The target is a bacterial N-acetylglutamate synthase, or possibly one domain of it. The site is a surface of β-strands and adjoining loops that includes the end of the target chain, and the binder is a 123-residue nanobody. All structures here are modeled rather than measured, so every effect on binding is a prediction.

Target sequence: MANENNIDYDGKSFIPKLNSANGEVSEQTVFHYHQKDTVIWAEYAGGDILKGFLIGTVDEAGMLDFTYQHLNIKKEIKIGKCHSIPVVLKANCIELHEQWQWLNGDHSKGTSILIEI

Starting nanobody: QVQLQESGGGLVQAGGSLRLSCTTSGRTSDIRLLSWFRQAPGEEREFVGAIIVRFGITYYADSVKGRFTISRDNAKNTFYLQMNSLKTEDTAVYYCAAETRTRRGGRISADYWGQGTQVTVSS

Computed backbone of the complex, before any changes:
Amino acid sequence: MANENNIDYDGKSFIPKLNSANGEVSEQTVFHYHQKDTVIWAEYAGGDILKGFLIGTVDEAGMLDFTYQHLNIKKEIKIGKCHSIPVVLKANCIELHEQWQWLNGDHSKGTSILIEI
Amino acid sequence: QVQLQESGGGLVQAGGSLRLSCTTSGRTSDIRLLSWFRQAPGEEREFVGAIIVRFGITYYADSVKGRFTISRDNAKNTFYLQMNSLKTEDTAVYYCAAETRTRRGGRISADYWGQGTQVTVSS
Repeated sequence: MANENNIDYDGKSFIPKLNSANGEVSEQTVFHYHQKDTVIWAEYAGGDILKGFLIGTVDEAGMLDFTYQHLNIKKEIKIGKCHSIPVVLKANCIELHEQWQWLNGDHSKGTSILIEI
Repeated sequence: QVQLQESGGGLVQAGGSLRLSCTTSGRTSDIRLLSWFRQAPGEEREFVGAIIVRFGITYYADSVKGRFTISRDNAKNTFYLQMNSLKTEDTAVYYCAAETRTRRGGRISADYWGQGTQVTVSS
């Protein structure tokens, strides 16, 4: 049975509208998503992030599980994992509600909300 | 290729209101996001709020939620920041900014900036 609420992330762009204080993305960071079948990936940059990349999977409900890594403006490599839950807003605009954890450094956790642009 | 010009700044008493305007010109059809930022002396530039052109959705920094409202007038190529219940902490130079779409999935963050307009909130 096909997923009747399948979200196609391919070609969608997102920006953070909220992030935890221990996160590094900001409203100046833009994510460009791609998808083929159940595989998703994205590039991101802006604000304190020079260049970032993520790769992972999307399930039948449109939920994402991925790892990410980026180089920040201090030239540090930051690595994490994220679970992302899509929320569909008016005009089919998508928010991604994210729970993430750094996988290097202090291993702290945080949350963010990305919104489609 | 996109030009932005702010207007409407000035001196206002705490508790008062002010409306800023940002007029866009050039290739305005490429704009995906219109934003307001502000910067007080000695501080980093701070996000204030934005409107997502495609969806008409607005969102704001926590420090201004409920007090500031963004709207847009497509016929005039202008978007606005209505600032109510102003506080002395809102004193800053306010900038509008635009992000344009990319054609191949590349990214351009806040690629165009206005010159800024001073807002001073006195007690």

Numbering runs sequentially along each chain, without an antibody scheme, and residues belong to the nanobody unless marked as the target's. Initially, CDR1 meets target Ser13, Ile15 and Ile117, CDR2 covers target Cys93 and Ile115 to Ile117, and framework Phe37 and Phe47 rest against target Glu27. Each round mutates the reference, the best design so far, and is compared with it.

## Round 1

Arg32→His ranks lower than the starting design, which remains the reference. Arg32 in CDR1 hydrogen-bonds to target Ser13 and lies against target Ile117. The shorter, mostly neutral histidine may be unable to reach both, although the variant cannot be placed reliably on the target.

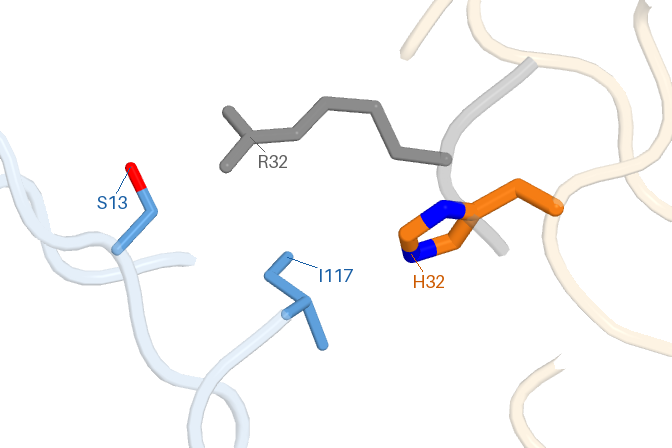
Arg32→His near target Ser13 and Ile117, with the old side chain in gray, the new one in orange and target residues in blue. Throughout, dashed lines are the polar contacts of just the one model drawn; the text counts only contacts that most of the models share.

## Round 2

Ile52→Leu + Ile57→Leu + Glu99→Asp is predicted to weaken binding greatly and is dropped. In CDR2, Ile52 contacts target Ile115 and Ile117, and Ile57 contacts target Cys93; Glu99 in CDR3 only grazes the surface. The variant has no dependable binding mode. Each mutation preserves chemical character, suggesting that shape or reach matters, but their effects cannot be separated.

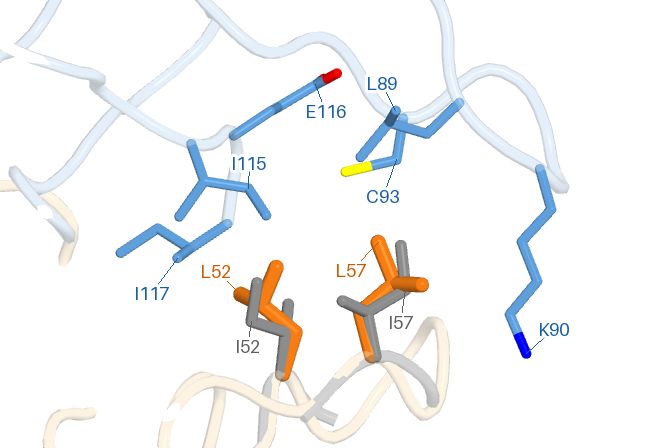
Ile52→Leu + Ile57→Leu, superposed on the earlier pose, near target Cys93, Ile115 and Ile117.

## Round 3

Arg107→Trp + Asp111→Gln scores above the reference and replaces it. Neither CDR3 position previously made a firm contact. Trp107 now lies against target Gly11 and His32, and Gln111 meets target Gln28. The nanobody also shifts, and Arg101 gains a hydrogen bond to the backbone of target Gly11. A broad ring plausibly suits the open surface beside a glycine, though either mutation could be responsible.

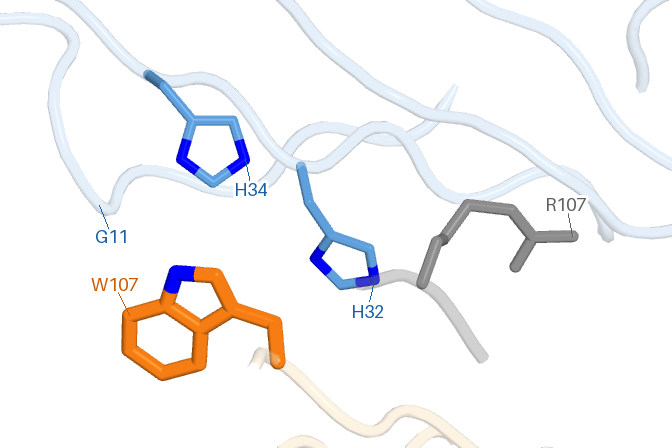
Arg107→Trp near target Gly11, His32 and His34, with the old binder superposed on the new pose.

## Round 4

With Arg54→Lys + Ile57→Arg + Glu99→Asp, computed binding goes down sharply, and the reference stands. Before mutation, Arg54 in CDR2 forms a salt bridge with target Glu116, Ile57 touches target Leu89 and Cys93, and Glu99 touches target Val30. No reliable complex emerges afterward. Placing a charge against the nonpolar partners of Ile57 is one possible cause.

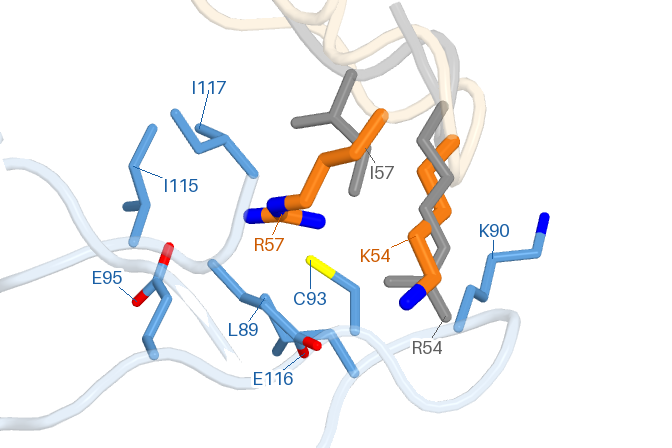
Arg54→Lys + Ile57→Arg with target Leu89, Cys93 and Glu116.

## Round 5

Phe55→Tyr + Tyr59→Trp + Trp107→Tyr is predicted to be tolerated, ranking about level with the reference, which is retained. In CDR2, Tyr55 keeps the contacts with target Cys93 and Glu116 and adds a hydrogen bond to the latter. Trp59 reaches target Ile15 as well as the existing partners Lys17 and Ile115. Tyr107 trades packing against target Gly11 and His32 for a hydrogen bond to target Glu43. These aromatic exchanges may each be neutral, or they may offset one another.

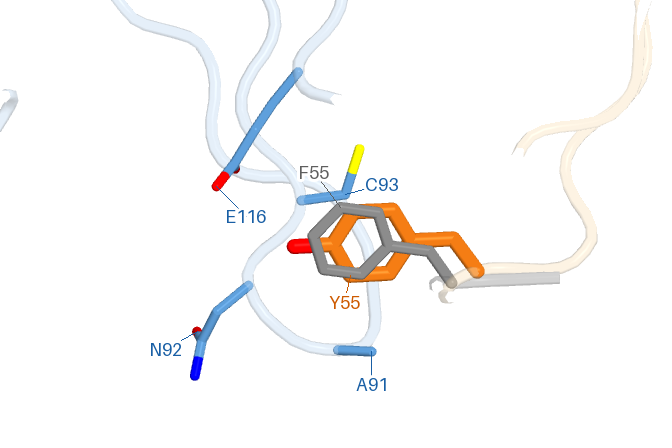
Phe55→Tyr beside target Ala91, Asn92, Cys93 and Glu116.

## Round 6

Ile52→Leu + Phe55→Tyr + Tyr59→Trp ranks far lower and is set aside. Its position on the target is uncertain. Both aromatic mutations were tolerated in round 5, albeit with a different third mutation, whereas Leu52 also appeared in round 2. This suggests, without isolating the effect, that leucine fits poorly against target Ile115 and Ile117, where the β-branched isoleucine sits.

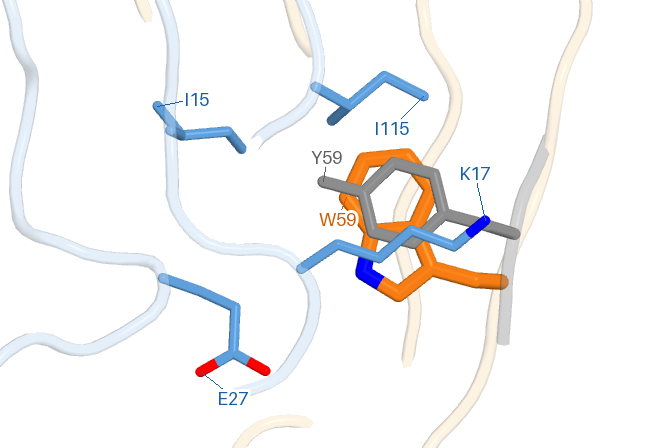
Tyr59→Trp with target Ile15, Lys17, Glu27 and Ile115.

## Round 7

Leu33→Ile + Arg54→Asn + Tyr59→Phe scores far below the reference and is not kept. Leu33 in CDR1 normally contacts target Ile15, Arg54 pairs with target Glu116, and Tyr59 lies along target Lys17 and Ile115. The mutations move a branch point and remove a charge and a hydroxyl. Without a trustworthy model of the complex, the loss cannot be assigned among them.

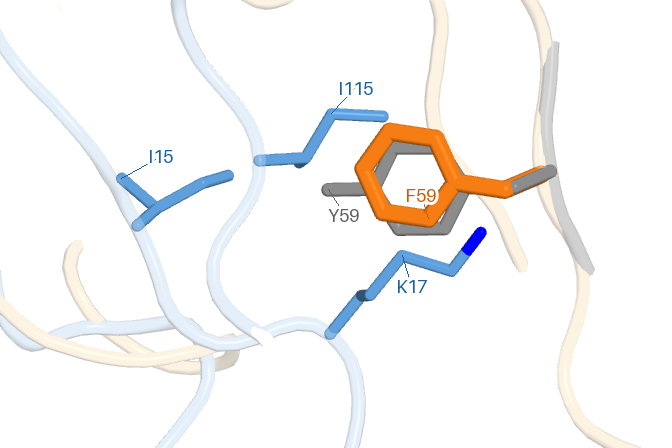
Tyr59→Phe, superposed on the earlier pose, near target Ile15, Lys17 and Ile115.

## Round 8

Arg101→Tyr is predicted to be severely damaging, leaving the reference unchanged. Arg101 in CDR3 hydrogen-bonds to target Ser13 and the target Gly11 backbone, and leans on target His32. The variant finds no convincing placement, perhaps because a long, rigid aromatic side chain cannot adapt to the space used by flexible arginine.

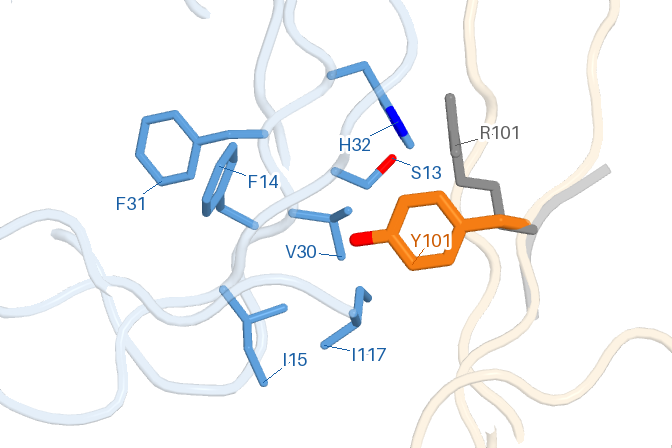
Arg101→Tyr, superposed on the earlier pose, near target Ser13, His32 and Ile117.

## Round 9

Computed binding goes down with Arg54→His, so arginine stays. The salt bridge to target Glu116 disappears, and His54 makes no persistent contact in its place. As a single mutation, it suggests that this position benefits from arginine's length, its positive charge, or both.

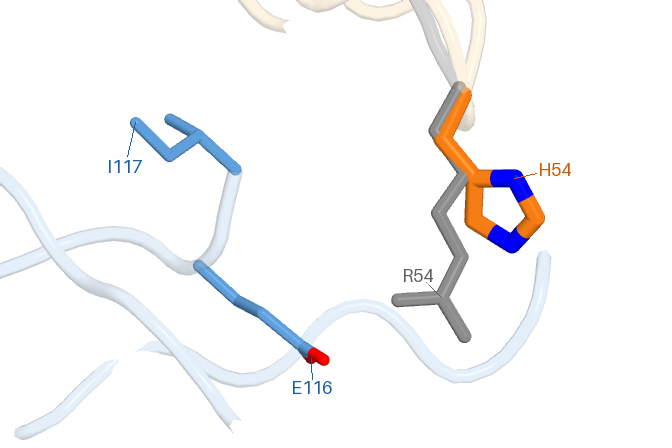
Arg54→His beside target Glu116 and Ile117.

## Round 10

Arg101→Ile ranks far higher and becomes the reference. Ile101 gives up the hydrogen bonds to target Gly11 and Ser13, keeps contact with target His32 and adds target Ile117. Nearby, Glu99 moves from target Val30 to target Ile15, Ser109 meets target Val30, and Gln111 hydrogen-bonds to target Gln28. Compact nonpolar packing appears to suit this spot better than arginine's polar contacts. The tyrosine result in round 8 therefore more likely reflects size or shape than lost hydrogen bonds.

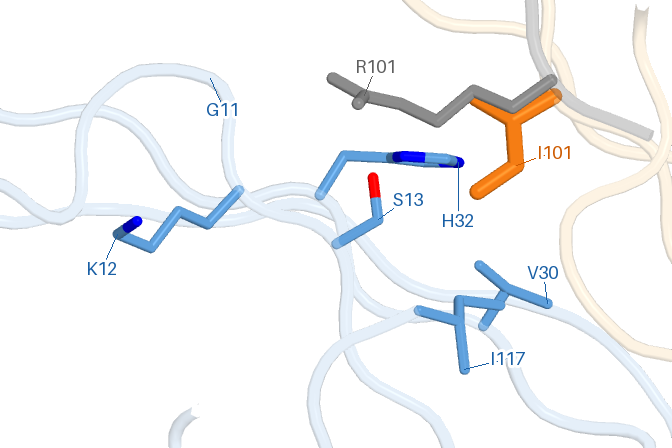
Arg101→Ile with target Gly11, Ser13, His32 and Ile117.

## Round 11

Leu33→Phe is predicted to weaken binding substantially and is discarded. Leu33 sits against target Ile15 and Ile117, whereas the phenylalanine variant has no well-defined bound position. Both side chains are hydrophobic, so the likely difficulty is fitting a larger, flat ring into this space.

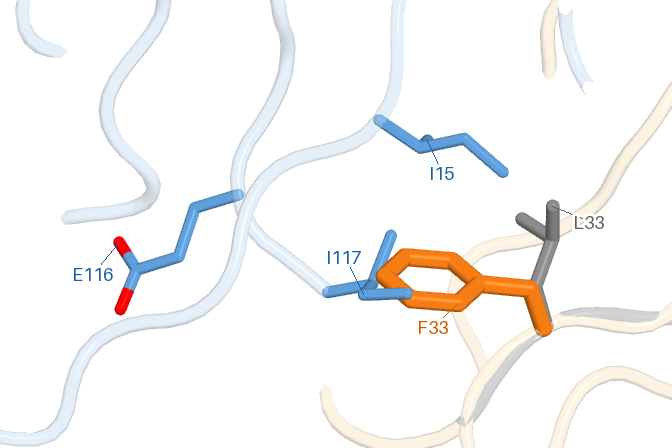
Leu33→Phe, superposed on the earlier pose, near target Ile15, Glu116 and Ile117.

## Round 12

Arg54→Ile + Phe55→Leu scores far below the reference, which is kept. In the current reference, Arg54 hydrogen-bonds to the backbone of target Ile117, and Phe55 covers target Cys93 and Glu116. Isoleucine has no side-chain donor and leucine offers no flat face. Either loss could matter, but the variant's contacts cannot be established.

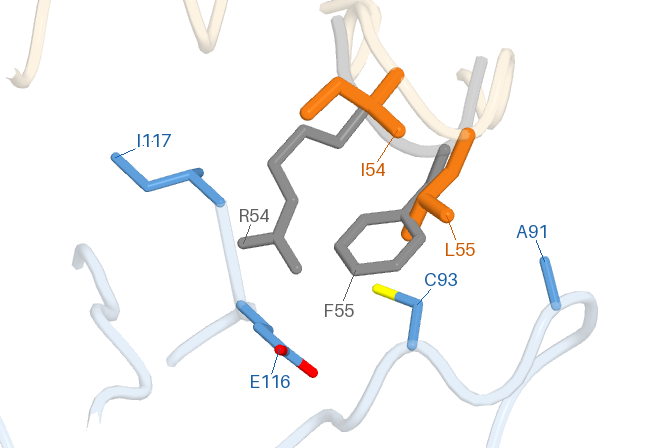
Arg54→Ile + Phe55→Leu near target Ala91, Cys93, Glu116 and Ile117.

## Round 13

For Leu33→Ile + Phe55→Trp + Gly56→Thr, computed binding goes down steeply, and none is carried forward. Ile33 retains leucine's partners, and Trp55 adds target Ala91, Asn92 and a hydrogen bond to the target Glu116 backbone. Thr56 makes no lasting contact, where glycine brushed target Lys90. However, Arg54 loses its hydrogen bond, Ile57 leaves target Leu89, and Tyr59 leaves target Ile115. The larger ring or the loss of glycine's flexibility may displace CDR2, costing neighbors more than Trp55 gains.

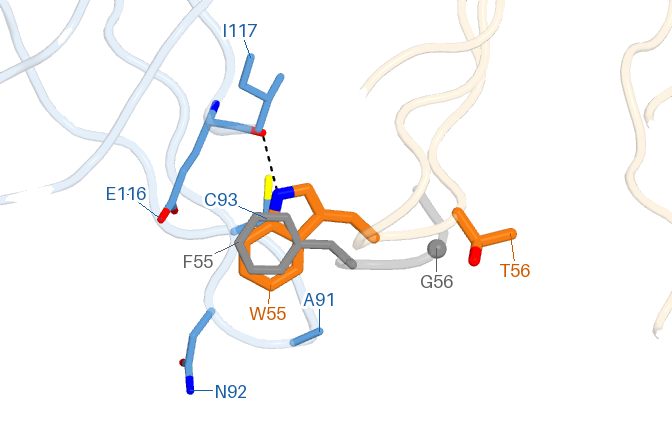
Phe55→Trp + Gly56→Thr with target Ala91, Asn92, Cys93 and Glu116.

## Round 14

Ile52→Val + Glu99→Ile + Thr102→Val is predicted to be advantageous, and all three enter the reference. Val52 remains β-branched and still contacts target Ile115 and Ile117. Ile99 rests on target Val30, whereas glutamate touched target Ile15. CDR3 position 102 has no stable contact before or after, and Leu33 loses contact with target Ile117. Removing a charge from nonpolar surroundings at position 99 is a plausible explanation, but that mutation is not tested alone.

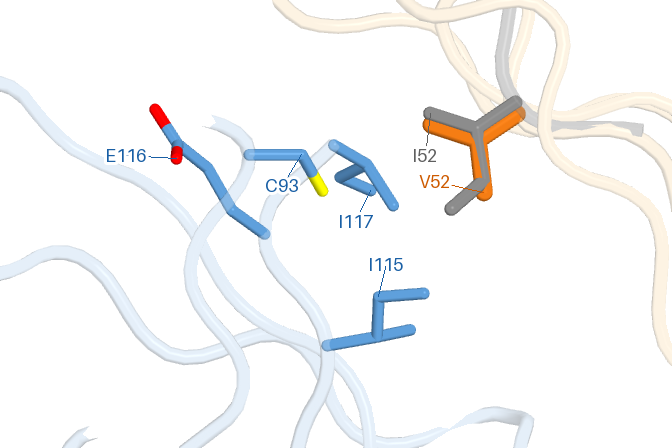
Ile52→Val near target Cys93, Ile115, Glu116 and Ile117.

## Round 15

Arg54→Gly + Gly56→Ala ranks lower and is not adopted. Neither new residue engages the target steadily, and the hydrogen bond from Arg54 to the target Ile117 backbone is lost. Phe55 gains contact with that same target residue, apparently without compensating. The result agrees with round 9, although Ala56 may contribute.

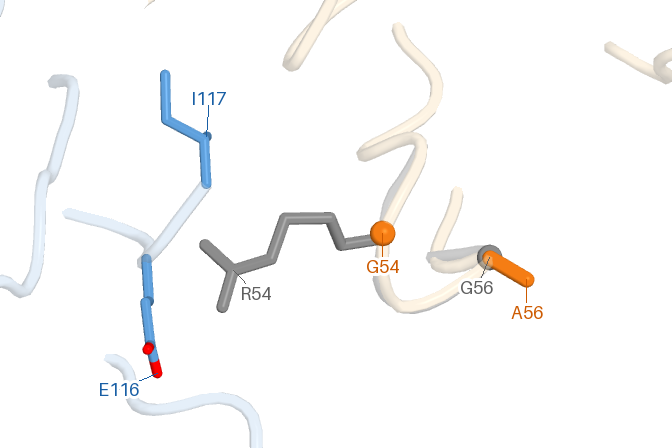
Arg54→Gly + Gly56→Ala beside target Glu116 and Ile117.

## Round 16

Phe55→Tyr + Ile57→His + Ile101→His is predicted to be highly damaging, and the reference holds. Tyr55 again hydrogen-bonds to target Glu116, while His57 keeps target Leu89 and Cys93 but exchanges target Lys90 for Ile115. His101 abandons target His32 and Ile117 to hydrogen-bond with target Ser13, and Arg32 loses a hydrogen bond to the target Ile117 backbone. Given round 5, the histidines are the likelier cause, since both put polar rings where isoleucine supplied nonpolar packing.

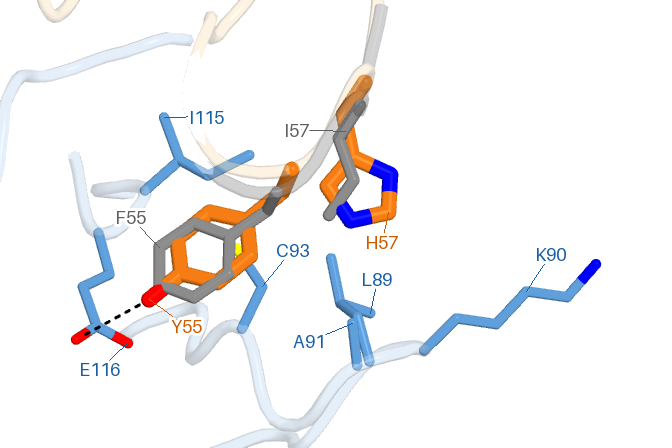
Phe55→Tyr + Ile57→His with target Leu89, Cys93, Ile115 and Glu116.

## Round 17

Arg32→Leu + Arg54→Met ranks far lower than the reference and is rejected. Both arginines donate hydrogen bonds to the backbone of target Ile117, which neither new side chain can do. The variant cannot be positioned with confidence, consistent with the arginines helping to anchor the end of the target chain.

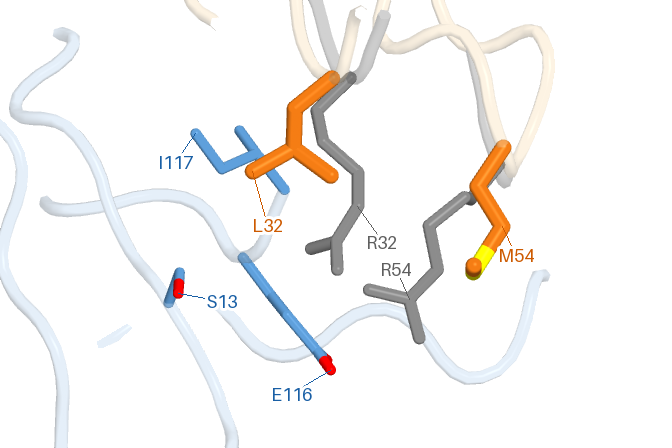
Arg32→Leu + Arg54→Met near target Ser13, Glu116 and Ile117.

## Round 18

Ile99→Val leaves computed binding essentially unchanged, and the reference keeps isoleucine. Ile99 lies against target Val30, whereas the shorter valine only skims target Ile15, Val30 and Ile117. Close packing at this position therefore seems to contribute little.

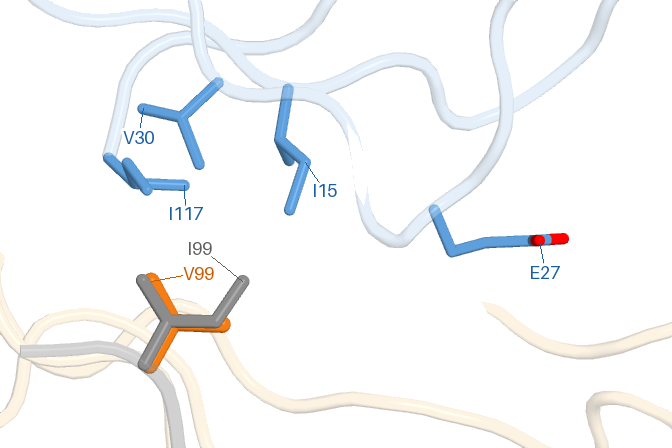
Ile99→Val with target Ile15, Glu27, Val30 and Ile117.

## Final design and preferences of the site

The best design is the reference from round 14, which ranks far higher than the start and has a confidently modeled interface. It carries Ile52→Val + Glu99→Ile + Arg101→Ile + Thr102→Val + Arg107→Trp + Asp111→Gln.

Final nanobody: QVQLQESGGGLVQAGGSLRLSCTTSGRTSDIRLLSWFRQAPGEEREFVGAIVVRFGITYYADSVKGRFTISRDNAKNTFYLQMNSLKTEDTAVYYCAAITIVRRGGWISAQYWGQGTQVTVSS

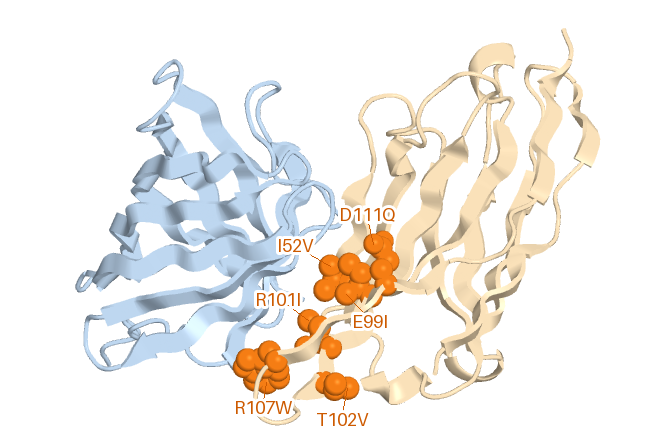
The final complex, with the target in pale blue, the nanobody in pale orange and side chains that differ from the start as orange spheres.

The predictions favor compact aliphatic side chains at the center of the site: Leu33 on target Ile15, valine or isoleucine at 52 on target Ile115 and Ile117, and isoleucine or valine at 99 near target Val30. Ile101, against target His32 and Ile117, has the clearest support, as the only gain traced to a single mutation.

Around this center, they favor Arg32 and Arg54 as long hydrogen-bond donors to the target Ile117 backbone, and nonpolar Ile57 against target Leu89 and Cys93, with Gly56 retained. Aromatic rings suit position 55 by target Cys93 and Glu116, position 59 by target Lys17 and Ile115, and position 107, where tryptophan covers target Gly11 and His32. Gln111 arrives only together with Trp107, and the contacting residues Phe37, Phe47 and Ser109 are never varied.

The predictions argue against replacing either arginine, and against phenylalanine at 33 or tyrosine at 101. Less directly, they disfavor leucine at 52, polar or charged residues at 57, and histidine at 101. Added hydrogen bonds are no assurance of stronger predicted binding, particularly when nonpolar packing or neighboring contacts are lost in exchange.